The target is subunit IIA of a PTS sugar transporter from an unclassified Gemella bacterium, possibly just one domain of that protein.

Target sequence: MIVDILKVNKTENIEGVYREVADYLHTNKILADKCVFFEELKHREELGSIKIYDDVYLPHILSENILKNIILRVDGYREKVLFILIGNADEEVRSKIFRIITKLLDRNFIEELFRYSKQEFEEKIKII

The binder is a 112-residue nanobody, numbered sequentially rather than by an antibody scheme.

Starting sequence: EVQLVESGGGLVQAGGSLRLSCVASGIDISGKIMAWYRQPPGNERDWVATIYRDEAEYADSVKGRFTVSRDNAKNTLYLQMNSLEPEDTATYYCWDFERNIWGQGTLVTVSS

Modelled complex:
Amino acid sequence: MIVDILKVNKTENIEGVYREVADYLHTNKILADKCVFFEELKHREELGSIKIYDDVYLPHILSENILKNIILRVDGYREKVLFILIGNADEEVRSKIFRIITKLLDRNFIEELFRYSKQEFEEKIKII
Amino acid sequence: EVQLVESGGGLVQAGGSLRLSCVASGIDISGKIMAWYRQPPGNERDWVATIYRDEAEYADSVKGRFTVSRDNAKNTLYLQMNSLEPEDTATYYCWDFERNIWGQGTLVTVSS
Repeated sequence: MIVDILKVNKTENIEGVYREVADYLHTNKILADKCVFFEELKHREELGSIKIYDDVYLPHILSENILKNIILRVDGYREKVLFILIGNADEEVRSKIFRIITKLLDRNFIEELFRYSKQEFEEKIKII
Repeated sequence: EVQLVESGGGLVQAGGSLRLSCVASGIDISGKIMAWYRQPPGNERDWVATIYRDEAEYADSVKGRFTVSRDNAKNTLYLQMNSLEPEDTATYYCWDFERNIWGQGTLVTVSS
């Protein structure tokens, strides 16, 4: 599982964040098709909000369009955004995602995660 | 329409037990990530427990005393609360991860 950070630049809305993330993921061969990615995000939002708190977005997708499993923190946006993108989800991966999501439900844990350096963020997620 | 309705709250003495229920309608909760939160008077909501399929995780403050479970046939989530303490006094909410929806809550008051 990849654990990474993307700094977005002067993005005014969440759709702009989605575009920068899609470009990053596609360039790094983590995402097969950007258009499919946007459709999957839209579909996920139709099931219900991806905001778990007023200032925290947690977009999550399970799809063959995701070539490498990744947890991606976004820096440089006014709100906290953390992507959970899964392409291959055997039972071990699903159990780890459940434990990670459980930690993310704790607001204190989320706030600490967004204060960590890249190295600390990667280490903290990997030990869950 | 998707709804979560909590019940089973009430007044209980310290050391006592309660079982909370959350009946879901409009959505099948089988195998999905569901959680219990609580909001103590005058405070923000705190995470209590999460369940996914047959796996459960608990906040340190309730581990060993609380058990989350699910009855798929009744589309109902439960929280068994034992050895209750005054600091467990709160409105308890069930929460659906997929749709990010909350119930209206059920009040638990633990007297000393």

The target's site includes a helical stretch from Glu91 to Leu105, along with His60 on a strand and residues from Arg44 to Leu58. All structures and binding effects here are computed estimates, and none has been measured. Each mutant is compared with the parent sequence, the best design up to that point, and all mutations are in the binder.

## Mutant 1

Problem: Glu57 in CDR2 rests against target Phe98 and Thr102. What does Glu57Met do?

Solution: The modelled interface improves, and this becomes the parent sequence. Met57 keeps both contacts and adds target Arg99, while binder Tyr52 gains a hydrogen bond to target Glu91. A flexible, nonpolar chain probably suits the aromatic ring better than a carboxylate does.

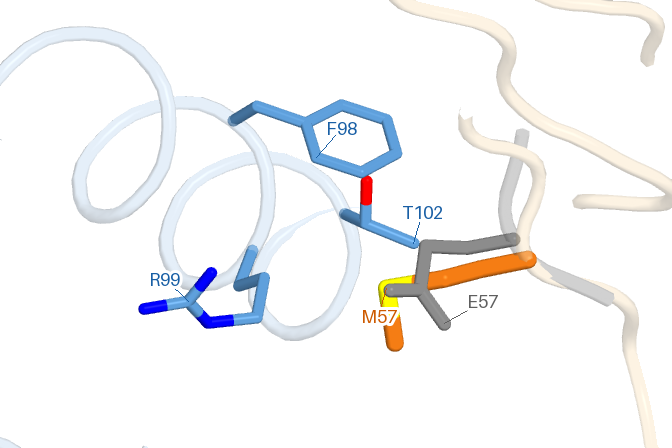
Glu57Met beside target Phe98, Arg99 and Thr102, with the old side chain gray, the new one orange and target residues blue. Each close-up shows one of several predicted models, with close polar atoms joined by dashes; some don't hold up in repeat predictions, and the text doesn't count them.

## Mutant 2

Problem: Ile33 in CDR1 contacts target Phe98. How does Ile33Phe fare?

Solution: It comes out far ahead in the prediction and is kept. Phe33 reaches target Phe98, Ile101 and Leu105, and binder Thr50 gains a hydrogen bond to target Thr102. The larger ring likely covers this hydrophobic patch more fully.

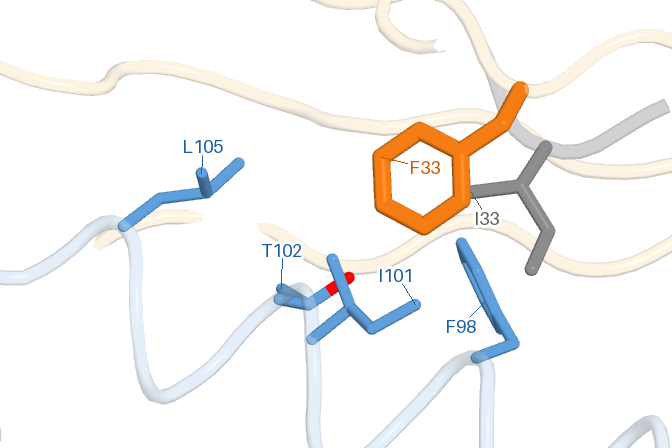
Ile33Phe with target Phe98, Ile101, Thr102 and Leu105.

## Mutant 3

Problem: Glu55 hydrogen-bonds to target Ser95 and lies against Phe98, which Ala56 only grazes. What follows from Glu55His + Ala56Asp?

Solution: Predicted binding is greatly reduced. The pose shifts, neither new residue holds a steady contact, and binder Thr50 and Asn100 lose hydrogen bonds. Glu55 may help position the loop, though either mutation could be responsible.

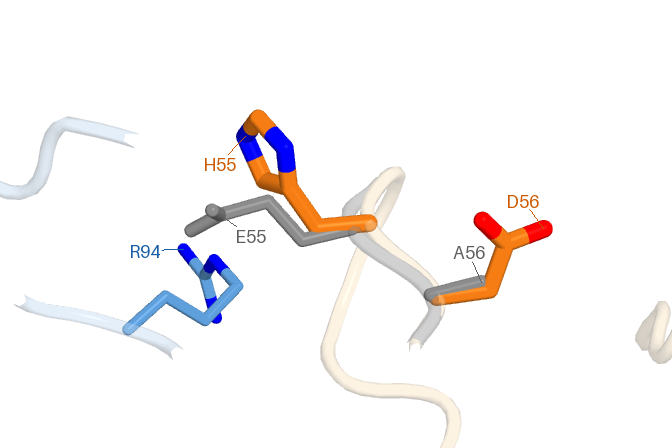
Glu55His + Ala56Asp near target Arg94, with the old binder overlaid on the new pose.

## Mutant 4

Problem: Phe33 covers target Phe98, Ile101 and Leu105, while Arg53 forms a salt bridge with target Glu91 close to the like-charged Arg94. How does Phe33Met + Arg53Lys compare?

Solution: The pair underperforms in silico. Lys53 preserves the salt bridge, but Met33 misses Leu105, and binder Thr50 and Glu98 lose polar contacts. Losing the ring is a plausible but unisolated cause.

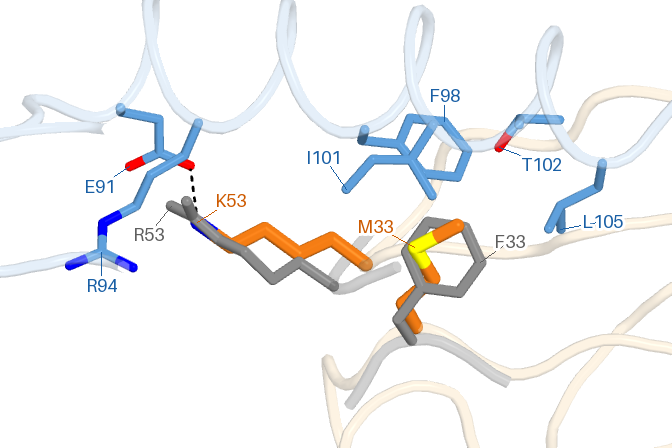
Phe33Met + Arg53Lys with target Glu91, Arg94, Phe98, Ile101 and Leu105.

## Mutant 5

Problem: Glu98 in CDR3 bonds to target Arg44 through both backbone and side chain, and to His60. With Phe33 on its hydrophobic patch, what does Phe33Leu + Glu98Thr do?

Solution: The modelled interface deteriorates. Leu33 falls short of target Leu105, and Thr98 retains only the backbone bond. Reduced packing, the missing charge or both could account for it.

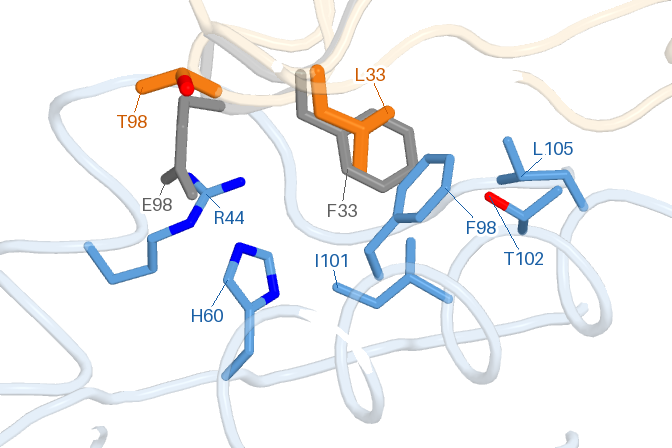
Phe33Leu + Glu98Thr with target Arg44, His60, Phe98, Ile101 and Leu105.

## Mutant 6

Problem: Gly31 in CDR1 has no stable contact with the target. Does Gly31Asp matter?

Solution: Predicted binding is essentially unchanged, so the parent sequence stays. Asp31 also finds no partner, presumably because it lies outside the interface.

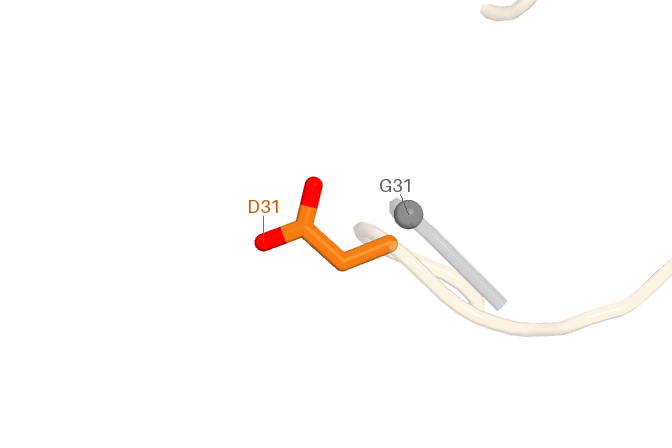
Gly31Asp, with no target residue near enough to draw.

## Mutant 7

Problem: Phe33 and Glu55 both touch target Phe98, and Glu55 also bonds to Ser95. What is expected of Phe33Tyr + Glu55Leu?

Solution: It falls far behind in the prediction, with no reliable binding arrangement. Tyrosine may bring a hydroxyl into a nonpolar patch, and leucine cannot make the side-chain hydrogen bond, but these explanations remain conjecture.

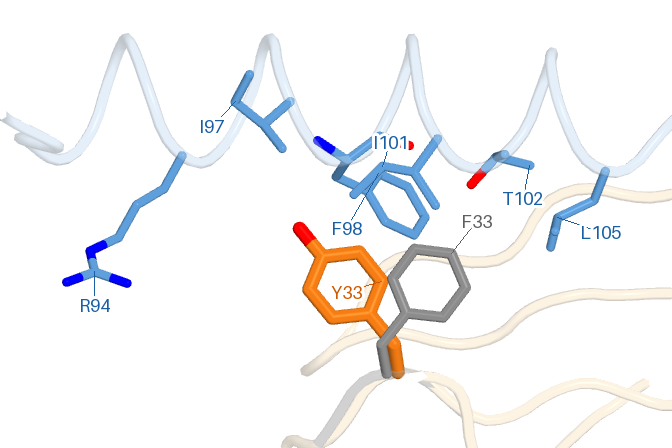
Phe33Tyr with target Phe98, Ile101, Thr102 and Leu105.

## Mutant 8

Problem: Binder Arg99 in CDR3 skims target Leu47, Gly48 and Ser49. How does Arg99Ile perform?

Solution: It is predicted to weaken binding. Ile99 settles against Leu47, but three binder–target contacts disappear: Glu55 with Ser95, Phe97 with Leu58, and the salt bridge of Glu98 with Arg44. The branched side chain may nudge the binder out of position.

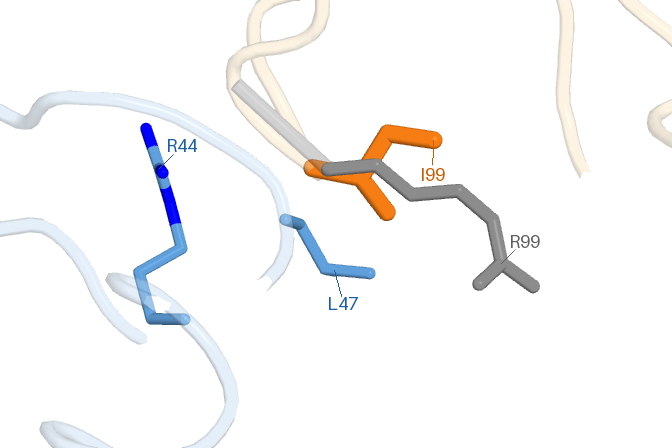
Arg99Ile near target Arg44 and Leu47, with the old binder overlaid on the new pose.

## Mutant 9

Problem: Phe33 sits on the target's hydrophobic patch, and binder Arg99 lightly meets target Leu47 to Ser49. What about Phe33Tyr + Arg99His?

Solution: This mutant underperforms badly in silico. His99 leans on Leu47, Tyr33 misses target Leu105, and binder Glu55 loses its bond to target Ser95. Both Tyr33 mutants fare very poorly, which casts suspicion on the hydroxyl, although neither tests it alone.

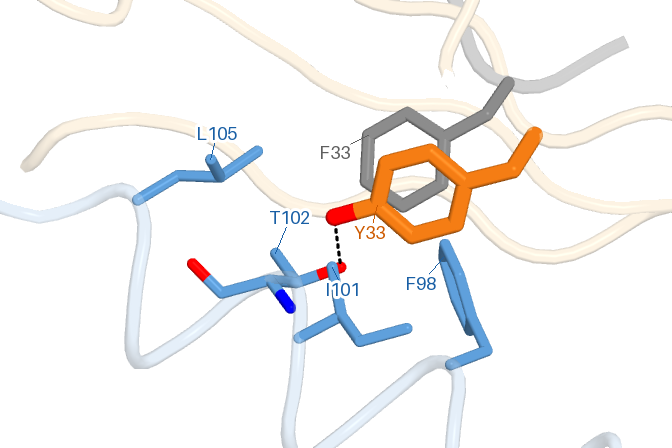
Phe33Tyr beside target Phe98, Ile101, Thr102 and Leu105.

## Mutant 10

Problem: Ala56 makes slight contact with target Phe98. What does Ala56Val change?

Solution: Predicted binding is reduced. Val56 has no steady contact, and binder Glu98 loses its side-chain bonds to target Arg44 and His60. The contacts do not explain how the effect reaches CDR3.

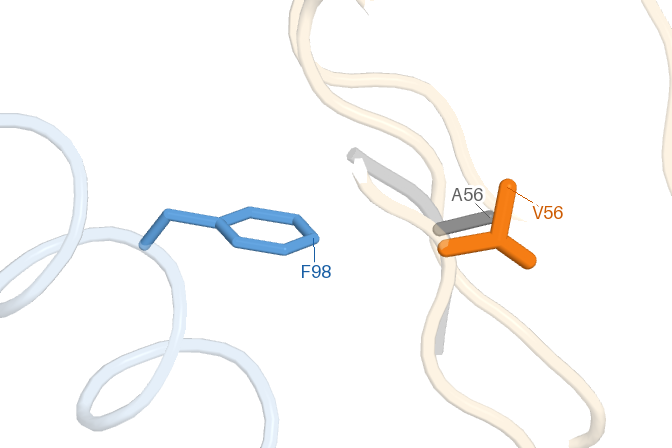
Ala56Val near target Phe98.

## Mutant 11

Problem: Tyr52 lies against target Arg94 and Phe98, with Ala56 at the edge of the latter. How does Tyr52Gln + Ala56Thr fare?

Solution: It outperforms the parent sequence in silico and replaces it. Gln52 contacts only Phe98, Thr56 brushes the same ring, and binder Glu98 loses its side-chain bonds. These contacts offer no explanation, and neither mutation can be credited alone.

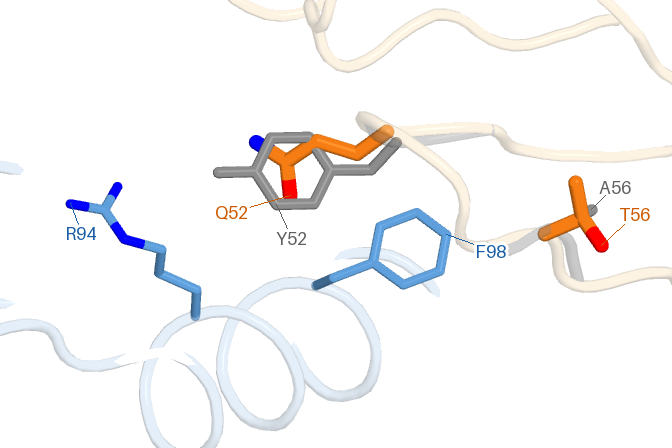
Tyr52Gln + Ala56Thr with target Arg94 and Phe98.

## Mutant 12

Problem: Thr56 grazes target Phe98, and binder Arg99 grazes target Leu47 to Ser49. What does Thr56Asn + Arg99Lys do?

Solution: The mutant comes out behind in the prediction. Asn56 loses touch, and Lys99 only skims target Arg44 and Leu47. Binder Tyr37 loses a hydrogen bond to target Tyr53, and binder Glu44 nears the like-charged target Asp54, suggesting a less favorable seating.

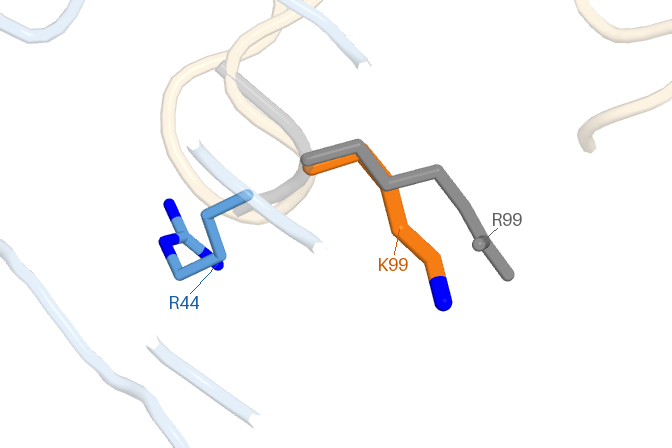
Arg99Lys near target Arg44, with the old binder overlaid on the new pose.

## Mutant 13

Problem: Gly31 still makes no lasting target contact. What does Gly31Asp do in the current parent sequence?

Solution: The modelled interface is about as good as before, and the mutation is not kept. Asp31 again has nothing to pair with.

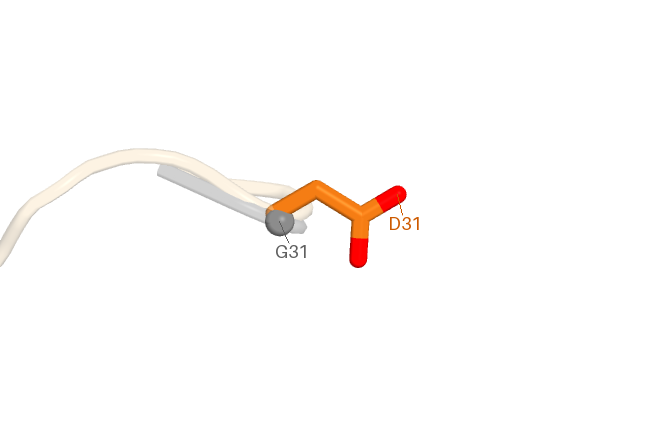
Gly31Asp, with no target residue within drawing range.

## Mutant 14

Problem: Thr50 touches target Phe98 and hydrogen-bonds to Thr102, while Phe97 nestles against target Leu58, His60 and Ile101. What follows from Thr50Tyr + Phe97Ile?

Solution: The modelled interface deteriorates sharply, and no dependable pose emerges. Tyrosine may be too bulky for threonine's place, or isoleucine too small to replace the ring.

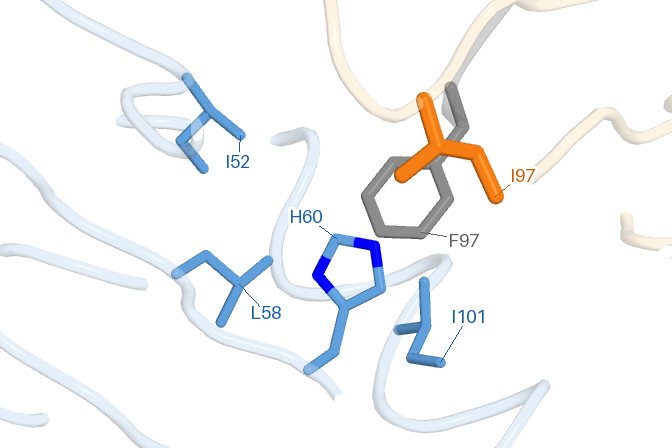
Phe97Ile with target Ile52, Leu58, His60 and Ile101.

## Mutant 15

Problem: Gln52 rests on target Phe98, which Ile51 just reaches. How does Ile51Val + Gln52Asn compare?

Solution: Predicted binding is much reduced. Both shorter residues still meet Phe98, but binder Thr50 and Tyr37 lose hydrogen bonds, and binder Asp54 approaches the like-charged target Glu91. The shortening may alter how CDR2 sits.

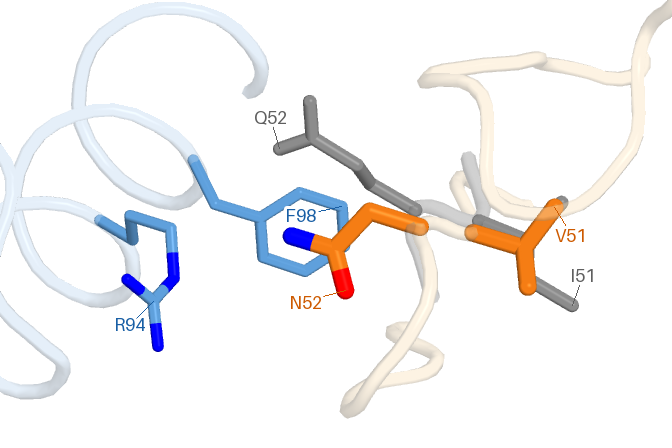
Ile51Val + Gln52Asn with target Arg94 and Phe98.

## Mutant 16

Problem: Ile51 brushes target Phe98, and Arg53 pairs with target Glu91 beside Arg94. What does Ile51Leu + Arg53His do?

Solution: Predicted binding is roughly unchanged, and the parent sequence stands. Leu51 keeps the light contact, while His53 has no steady partner. Perhaps repulsion from Arg94 offsets the value of the original salt bridge.

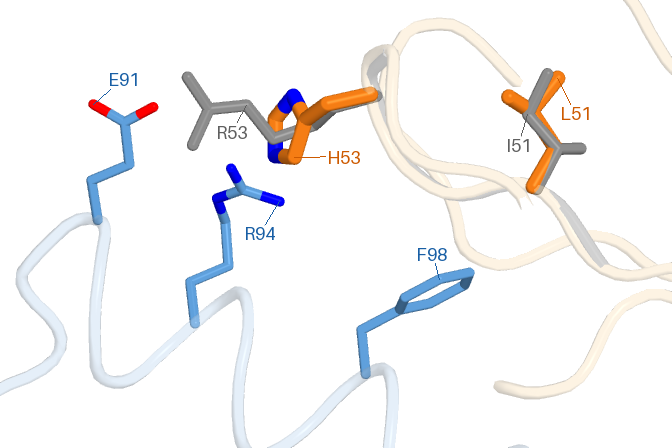
Ile51Leu + Arg53His with target Glu91, Arg94 and Phe98.

## Mutant 17

Problem: Arg53 lies near oppositely charged target Glu91 and like-charged Arg94. How does Arg53Tyr fare?

Solution: It comes out level in the prediction and is not adopted. The new ring stacks against Arg94, so packing and relief from repulsion may balance the lost salt bridge.

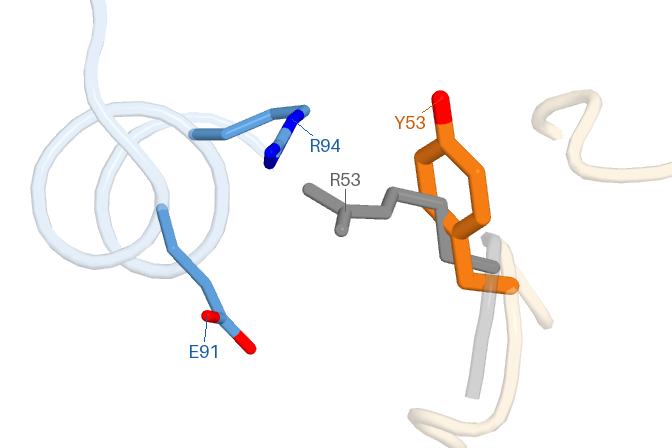
Arg53Tyr with target Glu91 and Arg94.

## Mutant 18

Problem: Binder Arg99 has only glancing contact with target Leu47, Gly48 and Ser49. What does Arg99Gly do?

Solution: It performs about the same in silico, leaving the parent sequence in place. Gly99 grazes the same residues. The arginine side chain apparently adds little, although isoleucine shows that not every replacement is tolerated.

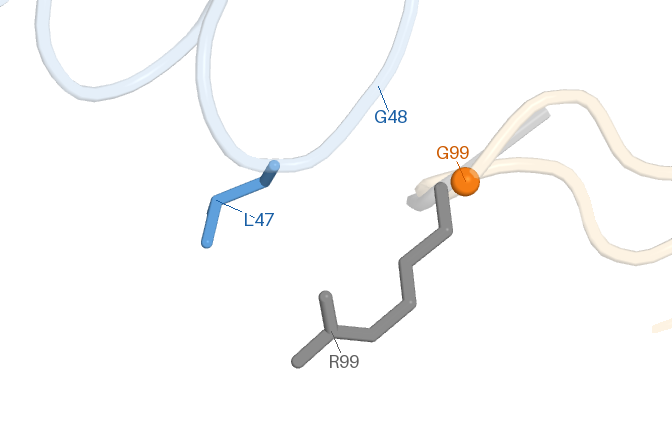
Arg99Gly near target Leu47 and Gly48.

## Mutant 19

Problem: Lys32 has no steady target contact, and Arg53 bridges to target Glu91 near Arg94. What is expected of Lys32Arg + Arg53Leu?

Solution: The pair is predicted to strengthen binding and is kept. Leu53 lies against Arg94, while Arg32 finds no partner. Binder Glu98 regains its bonds to target Arg44 and His60, though Phe33 loses target Leu105. Leucine may suit the nonpolar stem of Arg94, but an indirect effect of Arg32 cannot be excluded.

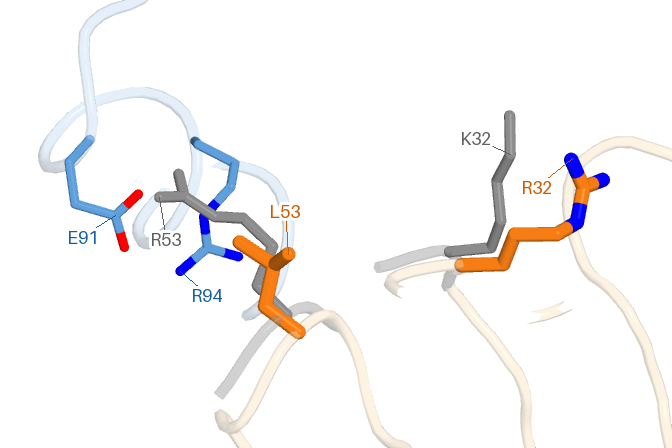
Lys32Arg + Arg53Leu with target Glu91 and Arg94.

## What the predictions favor

Mutant 19 is the best design overall, far ahead of the start and with a confidently predicted interface. It carries Lys32Arg + Ile33Phe + Tyr52Gln + Arg53Leu + Ala56Thr + Glu57Met.

Final sequence: EVQLVESGGGLVQAGGSLRLSCVASGIDISGRFMAWYRQPPGNERDWVATIQLDETMYADSVKGRFTVSRDNAKNTLYLQMNSLEPEDTATYYCWDFERNIWGQGTLVTVSS

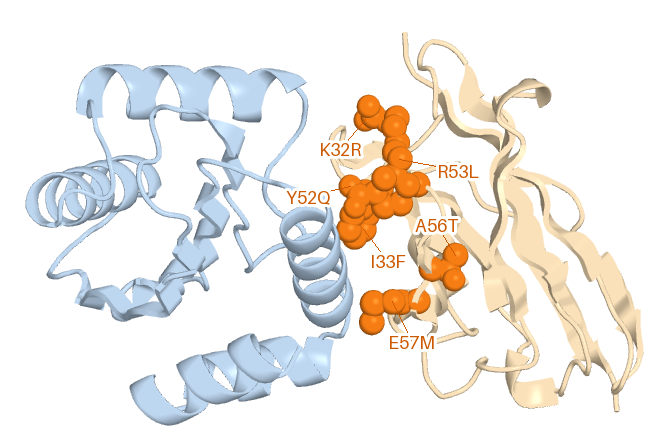
The final complex, with the target pale blue, the binder pale orange and side chains that differ from the start as orange spheres.

The predictions favor nonpolar cover for target Phe98, Ile101, Thr102 and Leu105. Phenylalanine at binder position 33 and methionine at 57 have the clearest support, since each was tested alone. Binder Trp47 and Trp95 cover target Leu105, and Phe97 meets target Leu58, His60 and Ile101.

Polar residues complete the modelled interface. Binder Thr50 bonds to target Thr102, Gln52 to Arg94, and Glu55 to Ser95, Arg94 and Arg99. Binder Glu98 pairs with target Arg44 and His60, while Tyr37 and Asn100 hold the target loop from Ser49 to Tyr53. Binder position 53 needs no positive charge, position 31 accepts aspartate, and position 99 accepts glycine.

The predictions disfavor valine at binder position 56 and isoleucine at 99. On evidence from paired mutations only, they also argue against replacing Phe33 or Glu55, shortening 51 and 52 together, and combining a bulky residue at 50 with loss of the ring at 97.